# Side-chain substitutions in a nanobody against a suppressor of fused domain protein

The starting design is a 123-residue nanobody that sits with its CDR3 alongside a strand of its target, a suppressor of fused domain protein from Actinomycetes. All structures and binding outcomes here are computed predictions, not measurements.

Target sequence, possibly a single domain: MTEIVYDNLPDGLLTVLTYGLSLAEHPDWQLGSPELCLSVNSANVIWAHAVGFLAEQLRGTCPFGYGSTINFGERIVPESEMTAFCVSAPLVLDRGDCLGIDVGPAGHESHDVINIQGMYPIHEVERQFINEYGLAAFWKSDWEPANVLRRPAI

Starting nanobody: QVQLQESGGGLVQAGGSLRLSCTTSGFISSITKISWFRQAPGEEREFVGAIKLKSGSTDYADSVKGRFTISRDNAKNTFYLQMNSLKTEDTAVYYCAARSVRRGGSLDINIYWGQGTQVTVSS

Numbering runs sequentially along each chain, with no antibody scheme. Binder residues L107, I109 and I111 pair backbone to backbone with the target strand at T69 and N71. The framework also takes part: its F37 and W113 lean on the target's helical F53, while its E44 and R45 reach the target's H49 and E74, respectively.

## 1. N to D at position 110

In CDR3, N110 rests against the target's N71 and hydrogen-bonds to it. With aspartate here, the predicted effect is strongly negative, and the mutant cannot be placed reliably on the target. Since the shape hardly changes, the added charge or the lost amide donor is the likely cause.

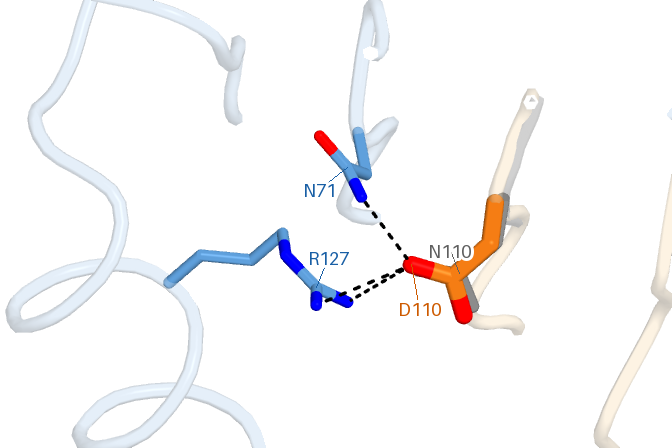
N to D at position 110 beside target N71 and R127, with the old side chain gray, the new one orange and target residues blue. Here and below, any dashes link polar atoms that lie close in one sampled model; the text follows the consensus of the predictions, so the two can differ.

## 2. D to G at position 108

The binder's D108 hydrogen-bonds to the target's T69 and N131 and forms a salt bridge with R127. Glycine has a large negative predicted effect. No dependable binding pose emerges, probably because the substitution removes a polar link to both strand and helix while also loosening the loop.

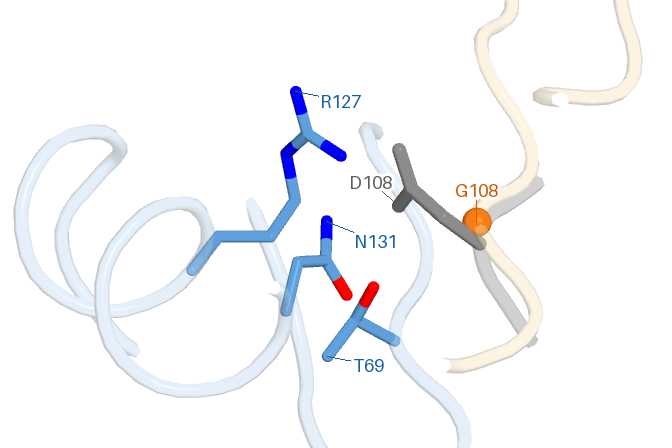
D to G at position 108, with target T69, R127 and N131.

## 3. I to N at position 109

While its backbone pairs with the target strand, I109 lays its side chain against the target's L58 and C62. The predicted effect of asparagine is strongly negative, so the starting design remains the current lead. The mutant's placement is uncertain, but an amide would presumably pay to shed water in this nonpolar spot and get little back.

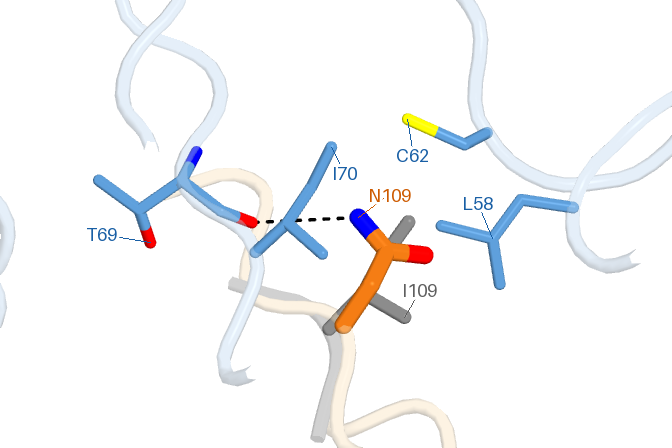
I to N at position 109, among target L58, C62, T69 and I70.

## 4. G to R at position 105

G105, in CDR3, has no consistent contact with the target. For arginine the predicted effect is positive, and this mutant becomes the current lead. R105 lies against the target's Y133 and hydrogen-bonds to its backbone, and the binder's S106 gains a hydrogen bond to the backbone of target G67. The long side chain seems to extend the interface to the end of a helix, and replacing glycine may also steady the loop.

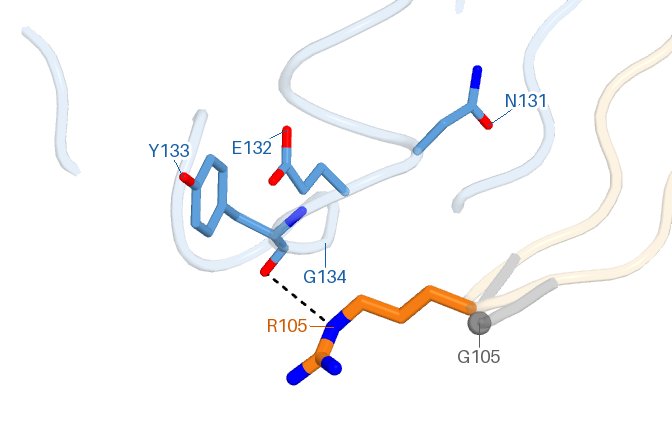
G to R at position 105, near target N131, E132, Y133 and G134.

## 5. N to D at position 110

With R105 in place, the binder's N110 hydrogen-bonds to both N71 and R127 of the target. Aspartate on this background gives a negative predicted effect. D110 keeps the bond to N71 and forms a salt bridge with R127, so the contacts alone do not explain the loss. Perhaps a second carboxylate is poorly rewarded when the binder's D108 already pairs with that arginine.

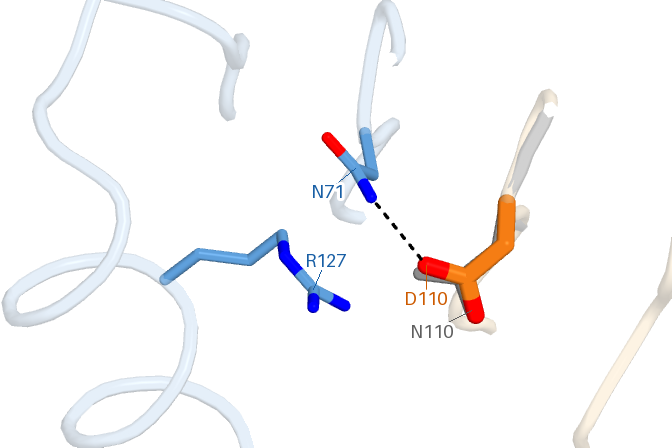
N to D at position 110, with target N71 and R127.

## 6. I to M at position 34

I34 belongs to CDR1 and makes no steady contact with the target. The predicted effect of methionine is neutral, and the current lead keeps isoleucine. M34 does not engage the target either, so this looks like a tolerated hydrophobic exchange outside the interface.

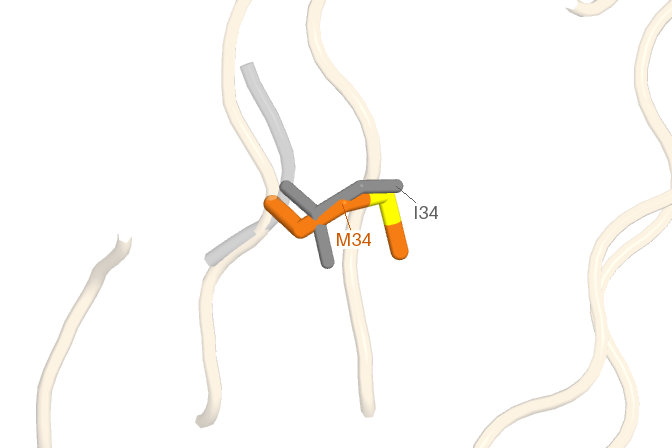
I to M at position 34, with no target residue near enough to draw.

## 7. I to W at position 111

The binder's I111 joins the strand pairing through its backbone, opposite the target's N71. Tryptophan has a negative predicted effect and is dropped. The pairing survives, the ring reaches the target's F53 and Q57, and binder S106 settles against target G67, but binder R99 loses its hydrogen bond to target T61. The bulky ring may fit only by disturbing its surroundings.

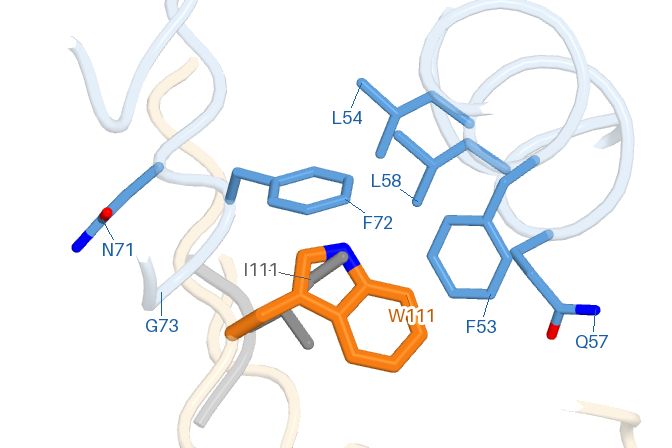
I to W at position 111, with target residues including F53, Q57, L58 and N71.

## 8. L to T at position 107

L107 touches P63 in a target loop and pairs its backbone with target T69. Changing it to threonine leaves predicted binding about the same, and leucine stays. T107 preserves both interactions, which suggests that a smaller, more polar side chain is enough here provided the backbone holds its register.

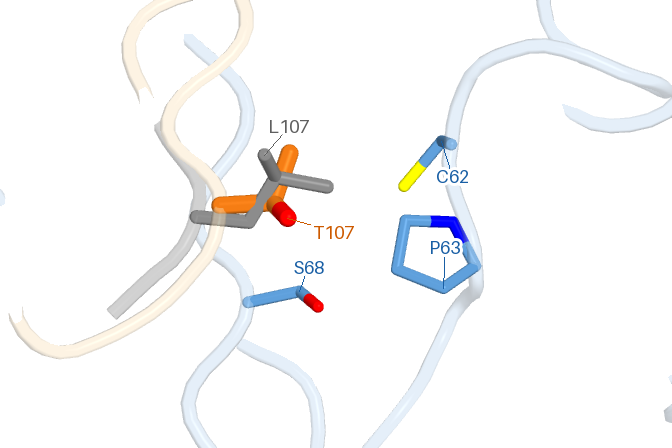
L to T at position 107, beside target C62, P63 and S68.

## 9. I to V at position 109

This substitution takes a carbon off the side chain that meets the target's L58 and C62. There is no appreciable predicted effect, and the current lead is unchanged. V109 keeps those contacts and the strand pairing and also touches target I70, while binder W113 gains contact with target E74. Set beside the asparagine result, this implies that nonpolar character matters more than exact size.

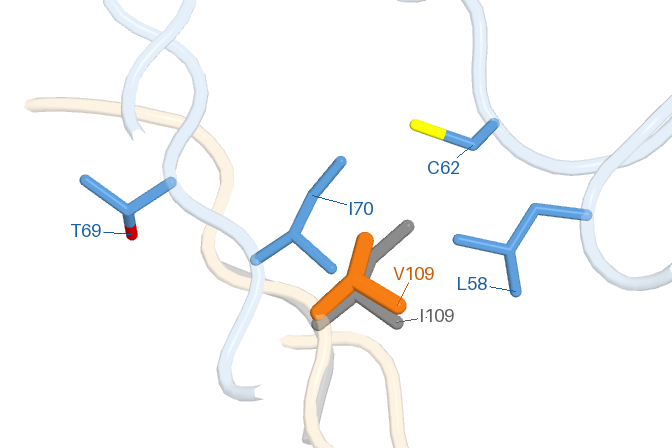
I to V at position 109, among target L58, C62, T69 and I70.

## 10. R to L at position 99

Near the start of CDR3, R99 lies against the target's L58 and T61 and hydrogen-bonds to T61. Leucine brings a positive predicted effect, and the current lead now carries both L99 and R105. L99 gives up the hydrogen bond but still touches both residues, and the binder's K33 gains a hydrogen bond to the backbone of target Q57. Leucine probably covers this partly nonpolar patch without the cost of confining a charge, and may leave K33 freer to approach.

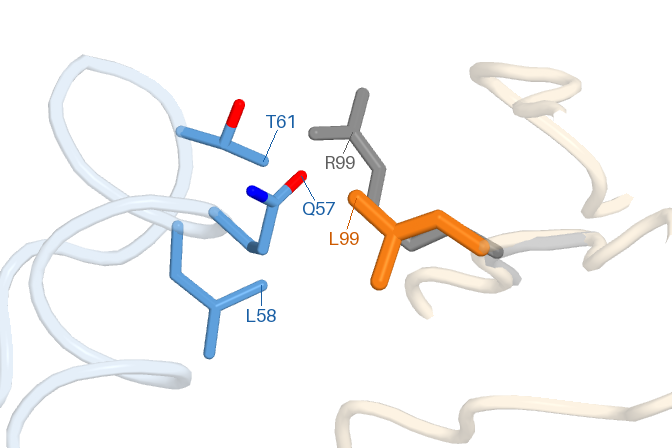
R to L at position 99, with target Q57, L58 and T61.

## 11. K to R at position 52

K52, in CDR2, has no lasting contact with the target. Arginine is neutral in its predicted effect and is not carried forward. R52 only grazes the target's T61, apparently too marginal a contact to matter when the charge stays the same.

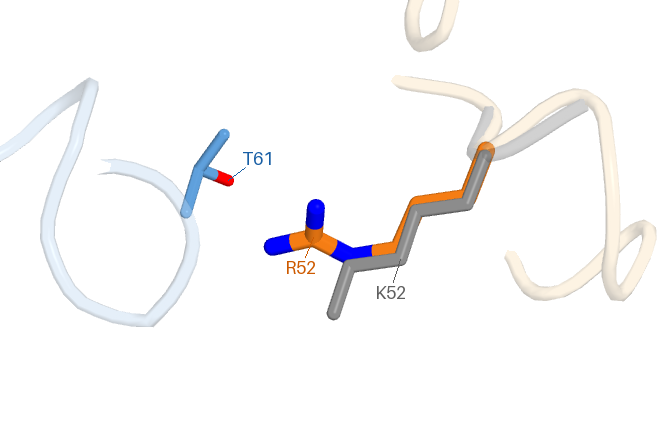
K to R at position 52, near target T61.

## 12. N to S at position 110

In the current lead, N110 still hydrogen-bonds to the target's N71 and R127. Serine makes essentially no difference to predicted binding, so asparagine is retained. S110 stays against N71 and bonded to it but no longer bonds to R127. That second link therefore seems dispensable for a small, uncharged polar residue.

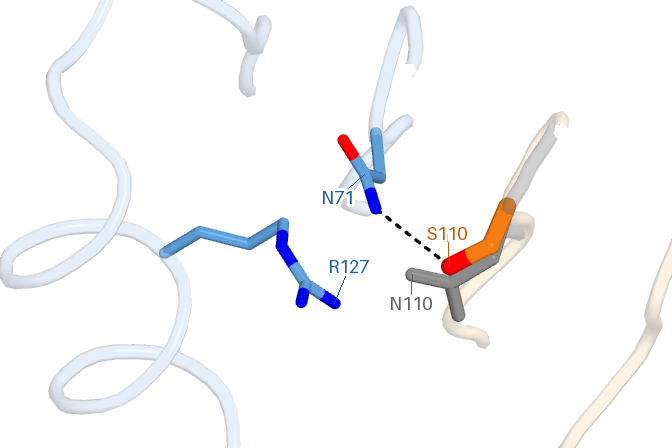
N to S at position 110, with target N71 and R127.

## 13. N to D at position 110

Aspartate now replaces the asparagine between target N71 and R127 in a binder carrying both L99 and R105. The predicted effect is negative. D110 again bonds to N71 and forms a salt bridge with R127; elsewhere, binder R105 touches target G134 and binder R102 comes close to R127. Repulsion between R102 and R127 could contribute, but aspartate is unfavorable on every background tried, which points to the carboxylate itself.

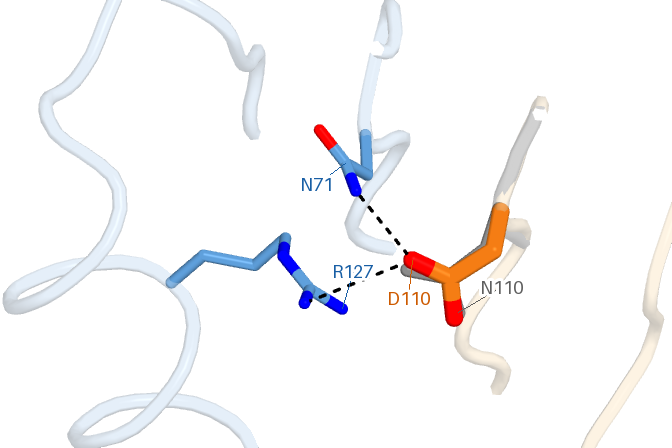
N to D at position 110, next to target N71 and R127.

## 14. N to H at position 110

Here an imidazole ring replaces the amide that bonds to the target's N71 and R127. This mutant shows a negative predicted effect. H110 hydrogen-bonds to the same partners, so the contacts offer no clear explanation. Given that serine is tolerated, the ring may simply be awkward to accommodate beside the paired strands.

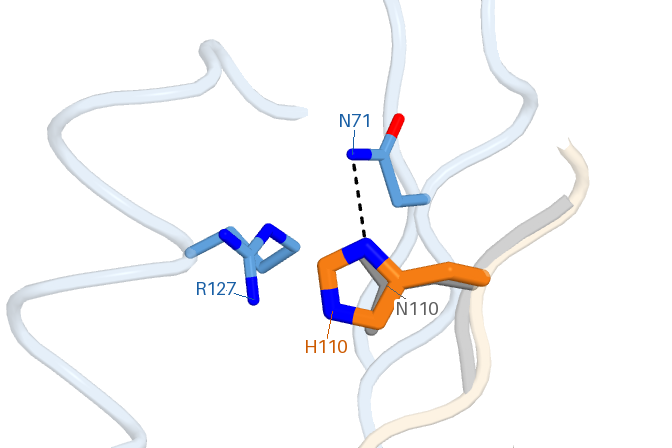
N to H at position 110, with target N71 and R127.

## 15. N to Y at position 110

Tyrosine puts a larger aromatic group where N110 meets the target's N71 and R127. The predicted effect is negative by a wide margin. Y110 touches both and hydrogen-bonds to R127, but the bond to N71 is gone. New contacts from binder F47 to target Q57 and from binder R105 to target N131 do not compensate. Bulk and the missing bond plausibly combine to make this costlier than histidine.

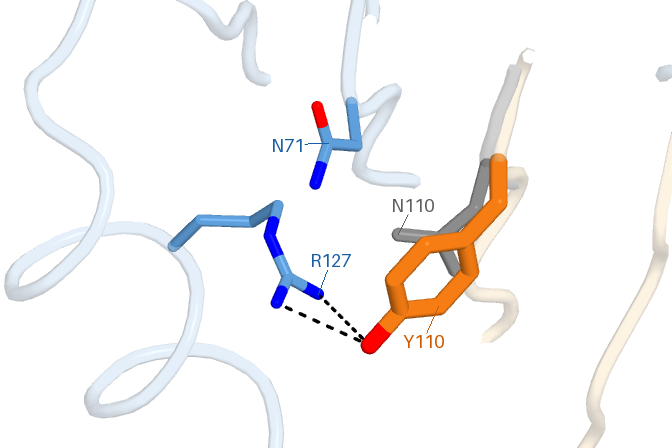
N to Y at position 110, with target N71 and R127.

## 16. I to W at position 111

I111, whose backbone pairs with the target's N71, is replaced this time with L99 present. Tryptophan again has a negative predicted effect, and the current lead stands. W111 keeps the pairing and contacts the target's Q57, L58 and F72. Because binder R99 is already gone, losing its hydrogen bond cannot explain both tryptophan results. Excess bulk between strand and helix is the more consistent reading, though the contacts do not establish it.

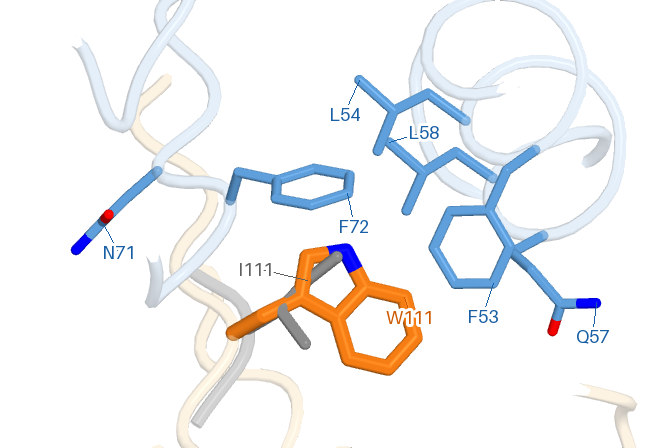
I to W at position 111, with target residues including Q57, L58, N71 and F72.

## The best design and what the target favors

The best design combines G to R at position 105 with R to L at position 99. Relative to the start, the predicted effect is strongly positive, although the interface is modelled with only moderate confidence.

Final nanobody: QVQLQESGGGLVQAGGSLRLSCTTSGFISSITKISWFRQAPGEEREFVGAIKLKSGSTDYADSVKGRFTISRDNAKNTFYLQMNSLKTEDTAVYYCAALSVRRGRSLDINIYWGQGTQVTVSS

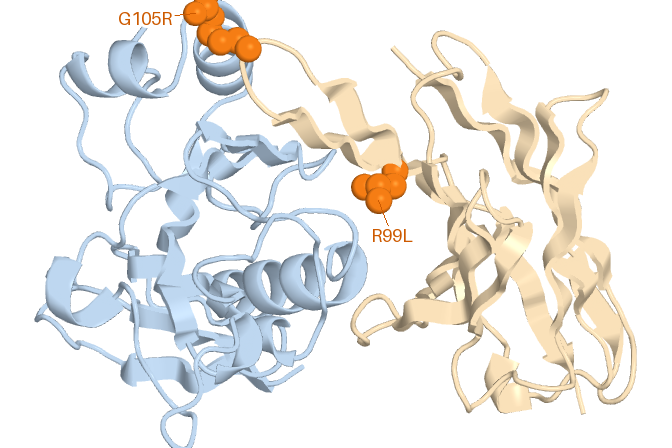
The whole final complex, with the target pale blue, the binder pale orange and the substituted L99 and R105 side chains as orange spheres.

The predictions favor a CDR3 whose backbone at positions 107, 109 and 111 pairs with the target strand at T69 and N71. Along that stretch they favor aspartate at 108, facing the target's T69, R127 and N131, and isoleucine or valine at 109, against its L58, C62 and I70. Position 110 does best with a small, neutral hydrogen-bonding partner for target N71, either asparagine or serine, while 107 accepts leucine or threonine.

On the flanks, the predictions prefer leucine at 99 over the target's L58 and T61, and arginine at 105, which in the final complex lies against the target's E132 and Y133. Framework residues F37, E44, R45 and W113 remain in contact, but no mutant tests their importance.

For predicted binding, the choices to avoid are glycine at 108, a polar amide at 109, a negative charge or a ring at 110, and tryptophan at 111, even where these appear to add contacts.